Mutating a nanobody against a Sophophora glutaredoxin-like protein

The target was the glutaredoxin-like protein C5orf63 homolog, isoform X2, from Sophophora.

Target sequence: MKLNILRYTELPPGHVLPILTLYTKEPCPLCDDLVAQLEDKFAGQFELKKVFIDKKENVRYLRLFRHDIPVLFFNGQFLCMHRLNEDALTERLAAFKNDMEASQMD

Starting nanobody, numbered sequentially along the chain: QVQLQESGGGLVQPGGSLRLSCAASGSILRILEMGWYRQTPGNQRELVATIYSDGGIEYADSLKGRFTISRENAENTVYLQMNSLKPEDTAIYYCKYLVITESLYQSSYWGQGTQVTVSS

Predicted starting complex, target first:
Amino acid sequence: MKLNILRYTELPPGHVLPILTLYTKEPCPLCDDLVAQLEDKFAGQFELKKVFIDKKENVRYLRLFRHDIPVLFFNGQFLCMHRLNEDALTERLAAFKNDMEASQMD
Amino acid sequence: QVQLQESGGGLVQPGGSLRLSCAASGSILRILEMGWYRQTPGNQRELVATIYSDGGIEYADSLKGRFTISRENAENTVYLQMNSLKPEDTAIYYCKYLVITESLYQSSYWGQGTQVTVSS
Repeated sequence: MKLNILRYTELPPGHVLPILTLYTKEPCPLCDDLVAQLEDKFAGQFELKKVFIDKKENVRYLRLFRHDIPVLFFNGQFLCMHRLNEDALTERLAAFKNDMEASQMD
Repeated sequence: QVQLQESGGGLVQPGGSLRLSCAASGSILRILEMGWYRQTPGNQRELVATIYSDGGIEYADSLKGRFTISRENAENTVYLQMNSLKPEDTAIYYCKYLVITESLYQSSYWGQGTQVTVSS
């Protein structure tokens, strides 16, 4: 058995922003536009993680998304591709907040 | 919500050929990959071939060009042409689709499996 010192994830209880994962590359003007819209309209409501699909370690995502970037996931689940879907993101954020409130009541 | 229909399996003599097909139906927004796996009793499913959404193709190393994966341009159907079949190719063959559904989630779907038997 090998000890994997990189298999830890520590998030404070009750202090969690949803994670938006953006599949992107450089250059990608549509990706830049989507990020600008996120910062303009949803600032403070998410943590953004970028995955650059043209890097060697990301070849699987290149094969999946090469022709579809920007691709955005919300907490590991698909949200939208090509352009930001503001209504879908608003719904996912509302559901996330409700789930956190329900968990605290239970 | 997504259903896969496999066909084309059966009994064939060594050296023979079979063509498997797998059609997907249901509420599909985007197909990210489609492919074929096979399984013998007591073993895990193993990759045979996959087509990715960018058109990239991957084959298991052991097949040595005897198998060809392809897709129908009208969408939602993947094929496996198996030539020069050998007894060790005997297995249940499963198709697999990775999709984004119209409900906006990523999911994998598997076919029911089709038996391929190669014997003299």

All structures and binding outcomes here are computed predictions, not measurements.

The first variant carried I100P in the nanobody's CDR3, where isoleucine had rested against F78 on a target strand. The short version for I100P was likely far worse binding. The complex could no longer be modelled reliably. Proline may have both removed hydrophobic contact and distorted the loop, and the starting sequence remained the parent.

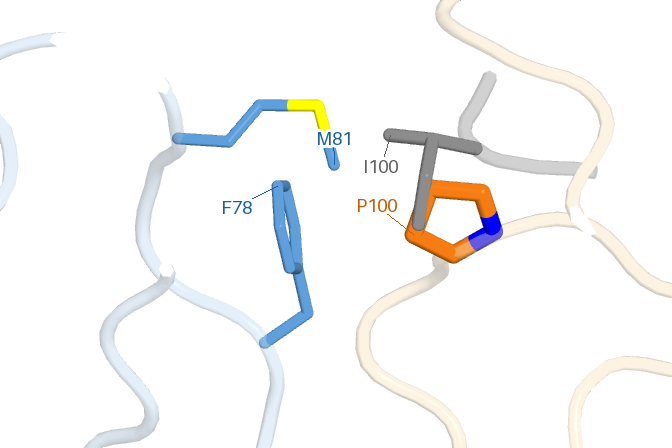
I100P near target F78 and M81, with the old side chain gray, the new one orange and target residues blue. Dashes in these pictures mark polar contacts in a single prediction; the text follows the consensus of the predictions, so the two can differ.

E58D shortened a CDR2 side chain that had formed a salt bridge with the target's helical R63. What this variant did to predicted binding, relative to the parent sequence, was improve it. D58 made no persistent target contact in this model, while binder R30 gained packing against target D68. These contacts did not readily explain the gain. E58D was carried forward.

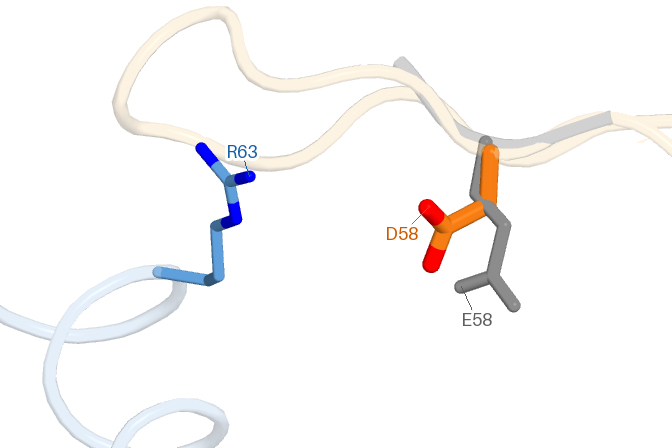
E58D beside target R63.

Consider Q106I in CDR3, where glutamine had touched target F73 and formed a backbone hydrogen bond with target Q77. Relative to the parent sequence, predicted affinity was lowered. Isoleucine kept the F73 contact, but the hydrogen bond disappeared, as did binder R30's packing against target D68. Those losses may have mattered in this background, and the mutation was set aside.

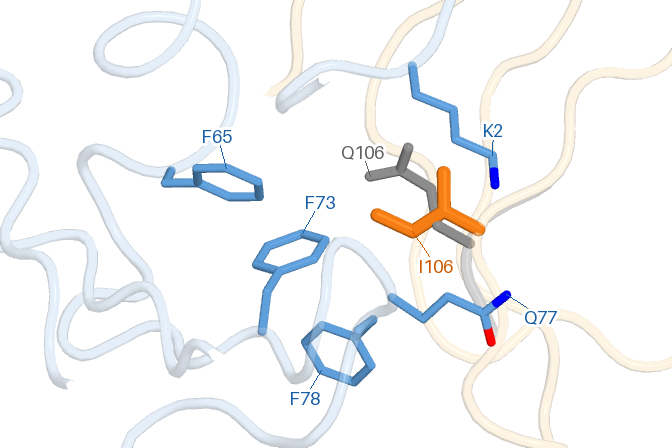
Q106I among target K2, F65, F73, Q77 and F78.

G56S added a side chain at a CDR2 position with no consistent target contact. In short, binding was likely better. The serine hydrogen-bonded to target R63, while binder S53 traded its hydrogen bond to the R63 backbone for contact with target L64. A small polar partner for the arginine plausibly helped, and G56S joined E58D in the parent sequence.

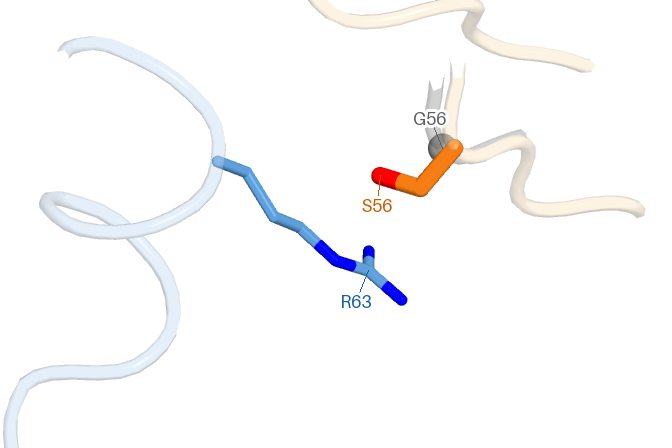
G56S beside target R63.

Y52L replaced a CDR2 tyrosine that had lain against target R63. Its effect on modelled binding was to reduce it. Leucine touched both R63 and L64, and binder Q106 regained its bond to target Q77, but binder S56 now touched R63 without a hydrogen bond. An aromatic ring may suit arginine's flat, charged group better than an aliphatic chain does. Y52 stayed.

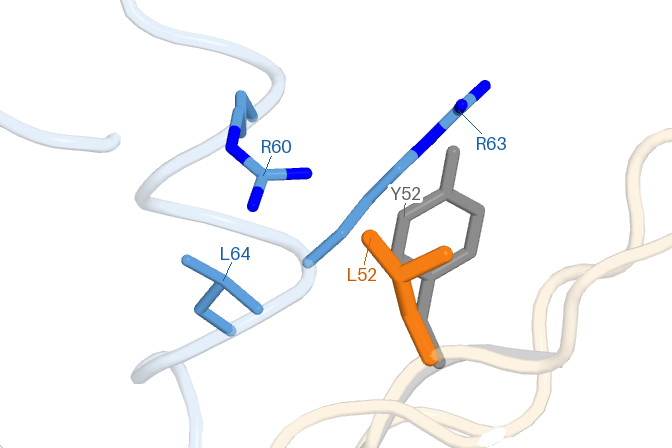
Y52L with target R60, R63 and L64.

Next came E33Q/D54F. In CDR1, E33 had formed a salt bridge with target R60. In CDR2, D54 had nestled against target R63 and R66, with a backbone-to-backbone hydrogen bond to the first and a salt bridge to the second. Predicted affinity fell far below the parent's. No dependable binding arrangement emerged. Removing two negative charges opposite arginines was a plausible cause, though their shares could not be separated, and both mutations were dropped.

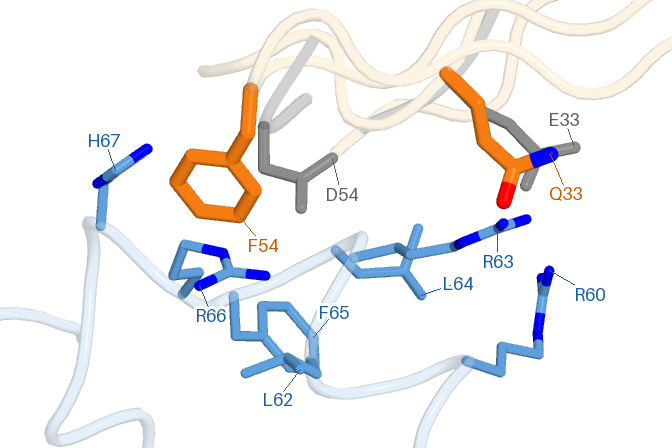
E33Q/D54F, laid onto the parent's pose, with target R60, R63, R66 and neighbouring residues.

D54Q/L104Y changed the same aspartate beside target R63 and R66, together with a CDR3 leucine that had touched target F78. The verdict was likely much worse binding. The nanobody's placement became uncertain. Glutamine could not supply the charge for R66, and tyrosine may have crowded F78, but neither effect was isolated. The parent was kept.

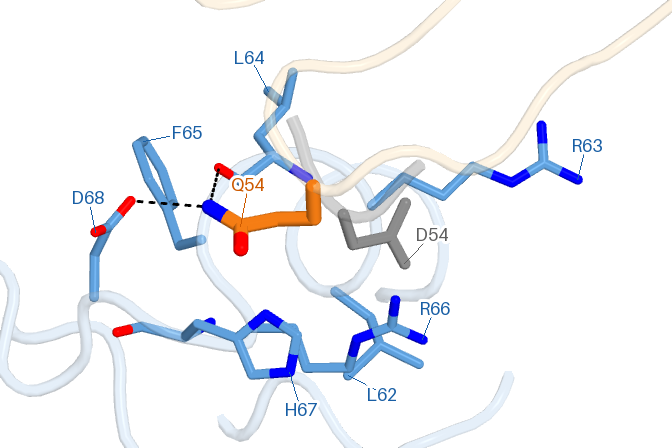
D54Q near target R63, R66 and neighbouring residues.

L32V/D58Q altered a CDR1 leucine touching target F65 and the CDR2 aspartate, which in the current parent's model did form a salt bridge with target R63. Together they sharply reduced predicted binding. The model gave no trustworthy complex. Shorter hydrophobic reach, lost charge or both could have been responsible, and neither mutation was retained.

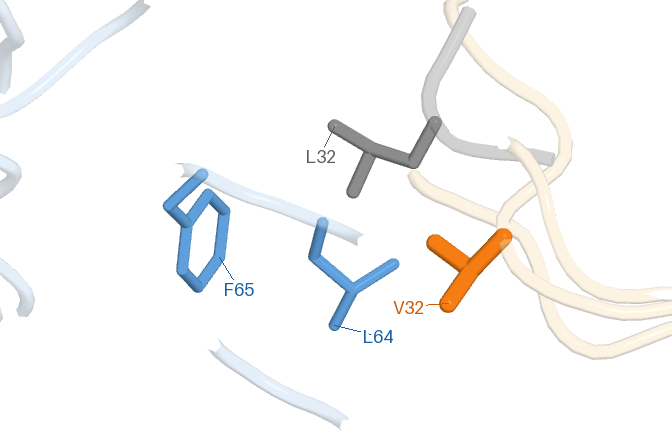
L32V with target L64 and F65.

Consider S56D, which put a charge where serine had hydrogen-bonded to target R63. Predicted affinity was neither appreciably raised nor lowered. Aspartate lay against R63 and formed a salt bridge with it. With binder D54 and D58 already near that arginine, another acid may have offered little beyond the hydrogen bond it replaced. The parent kept S56.

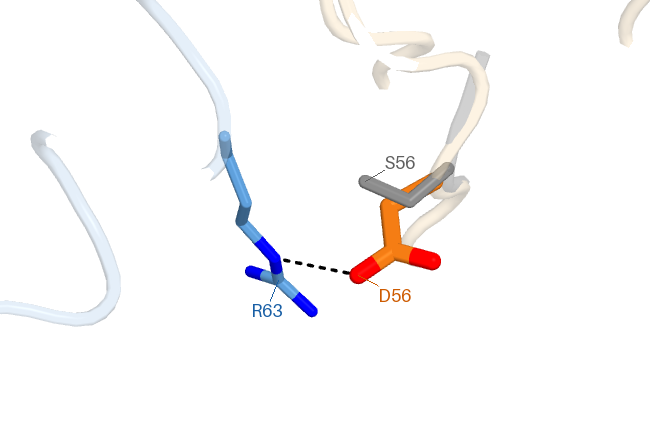
S56D beside target R63.

R30N removed the CDR1 arginine that had formed a salt bridge with D68 in a target loop. The short version was likely worse binding. Asparagine touched target M81 but lacked the charge and reach to replace the bridge, which probably explained the decline. R30 was retained.

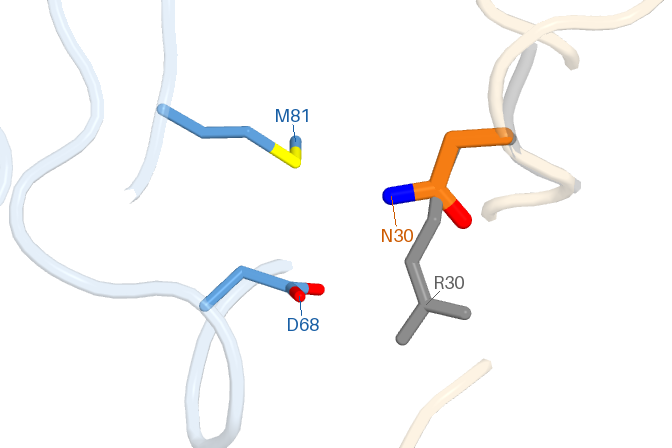
R30N with target D68 and M81.

D54E/I100K lengthened the acid beside target R63 and R66 and put lysine where isoleucine had met target F78. The pair greatly reduced modelled binding. No reliable complex was obtained. Glutamate might have been too long for its site, or lysine too polar for the phenylalanine surface. The variant could not distinguish these possibilities and was discarded.

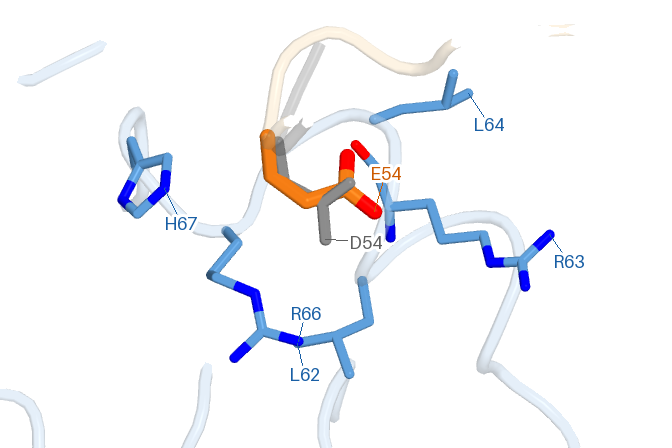
D54E, laid onto the parent's pose, with target L62, R63, L64, R66 and H67.

D54Y changed only the aspartate that had bonded to the target's R63 backbone and R66 side chain. Relative to the parent sequence, predicted affinity was greatly lowered. Again the nanobody could not be placed with confidence, and here one mutation sufficed. Together with the three double mutants involving this position, the result suggested a need for a short, negatively charged side chain. D54 stayed.

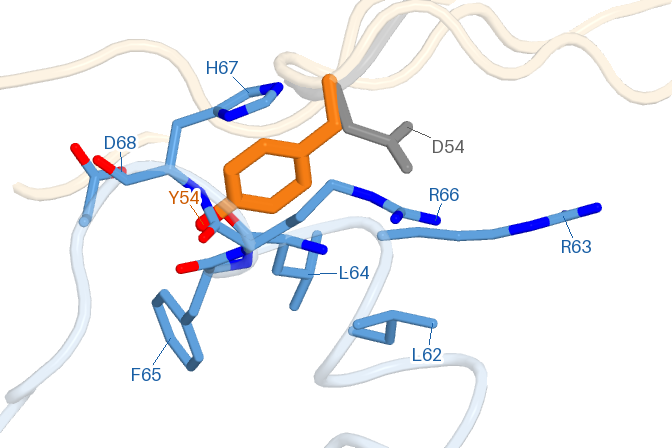
D54Y, laid onto the parent's pose, with target R63, R66 and neighbouring residues.

L32M put a more flexible hydrophobic residue in place of the leucine touching target F65. In brief, binding was likely worse. Methionine reached both L64 and F65, so lost contact did not explain the result. Leucine's shape may simply have fitted better, and it was kept.

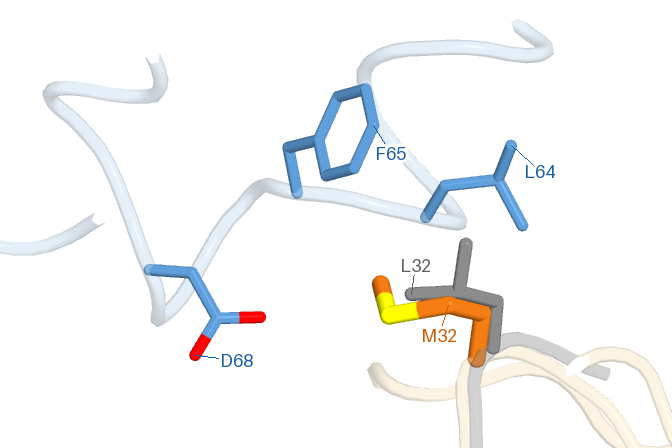
L32M with target L64, F65 and D68.

S53F enlarged a CDR2 serine that had sat against target L64. What it did to predicted binding was reduce it severely. The nanobody adopted a different pose, with phenylalanine against target R60, Y61 and L64. The original arrangement probably had no room for the ring, and the mutation was rejected.

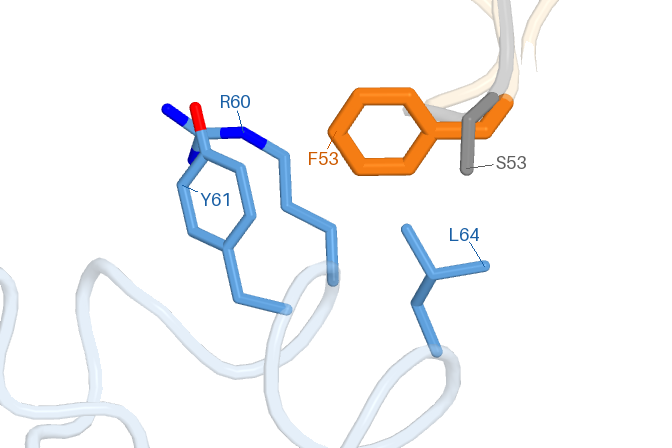
S53F with target R60, Y61 and L64, the parent binder laid onto the variant's pose.

Consider Y52V, another replacement for the tyrosine lying against target R63. Expected affinity was lowered. Valine touched R63 and L64, while binder S53 exchanged its L64 packing for a hydrogen bond to the R63 backbone. As with leucine, reaching another target residue apparently did not compensate for losing the aromatic side chain. The parent was unchanged.

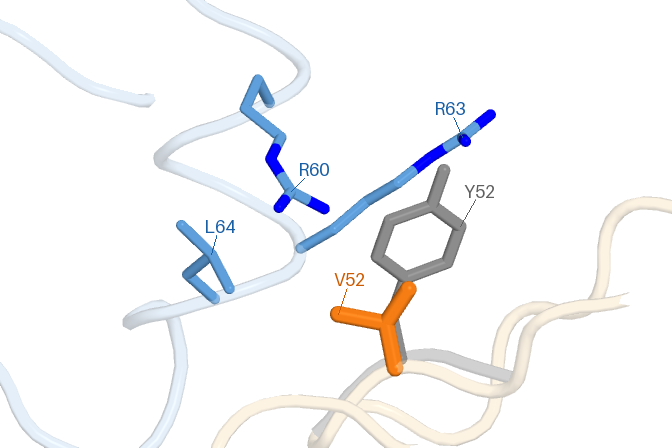
Y52V with target R60, R63 and L64.

L29F/Q106I changed a CDR1 leucine that had only grazed target F78 and the CDR3 glutamine, now just brushing target F65 and F73. The short version was likely better binding. F29 settled against target F78 and M81, and I106 against target L3 and F73, although binder L32 lost its F65 contact. Fuller hydrophobic coverage was a plausible reason. Q106I alone had been unfavorable in an earlier parent, but L29F was never tested alone, so credit belonged to the pair. Both were carried forward.

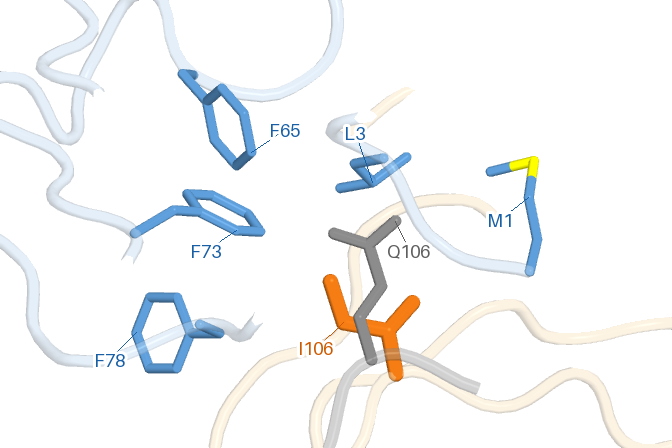
Q106I among target M1, L3, F65, F73 and F78.

R30Y/S56P replaced the arginine that had bridged to target D68 and touched M81, and the serine hydrogen-bonded to target R63. The variant reduced predicted binding by a wide margin. Tyrosine scarcely reached D68, and proline lay against R66. Binder S53 lost its hold on target L64, and binder D54 lost its backbone bond to R63. New contacts from binder D54 to target H67 and binder L98 to target L64 apparently did not compensate. The lost salt bridge and a disturbed CDR2 could each have contributed, and neither mutation was kept.

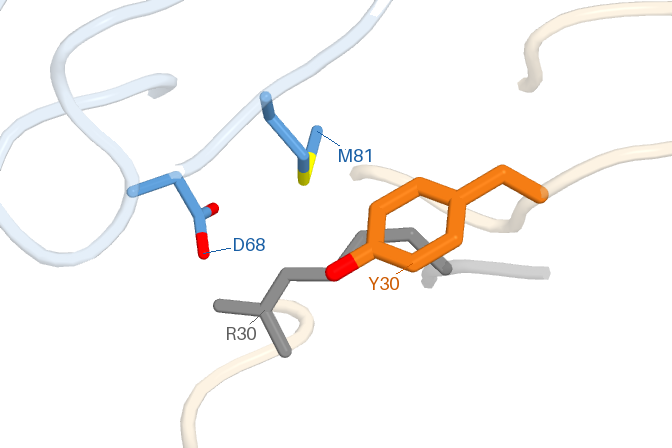
R30Y with target D68 and M81.

The best design overall was L29F/G56S/E58D/Q106I, with a confidently modelled interface and far better predicted binding than the starting nanobody.

Final sequence: QVQLQESGGGLVQPGGSLRLSCAASGSIFRILEMGWYRQTPGNQRELVATIYSDGSIDYADSLKGRFTISRENAENTVYLQMNSLKPEDTAIYYCKYLVITESLYISSYWGQGTQVTVSS

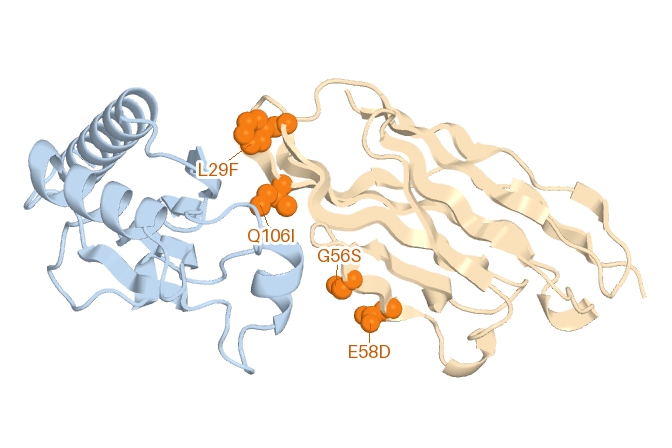
The final complex, with the target pale blue, the binder pale orange and the mutated side chains as orange spheres.

For the target's arginine-rich patch, the predictions favored acidic and small polar partners. Binder D54 engaged R66 and the R63 backbone, while an aromatic Y52, a short acidic D58 and a hydrogen-bonding S56 surrounded R63. Aspartate served about as well as serine at position 56. A small S53 fitted against target L64, and binder E33 paired with target R60, although its contribution was never isolated. The target's acidic D68 was best met by the long, positive side chain of binder R30.

On the target's hydrophobic surface, the predictions favored nonpolar coverage: binder F29, I100 and L104 against F78, F29 also against M81, and I106, introduced together with F29, against L3 and F73. They argued against replacing D54, adding bulk at binder position 53, putting leucine or valine at 52, removing the charge at 30, or introducing methionine at 32 or proline at 100. Touching more target residues was not in itself enough to improve predicted binding.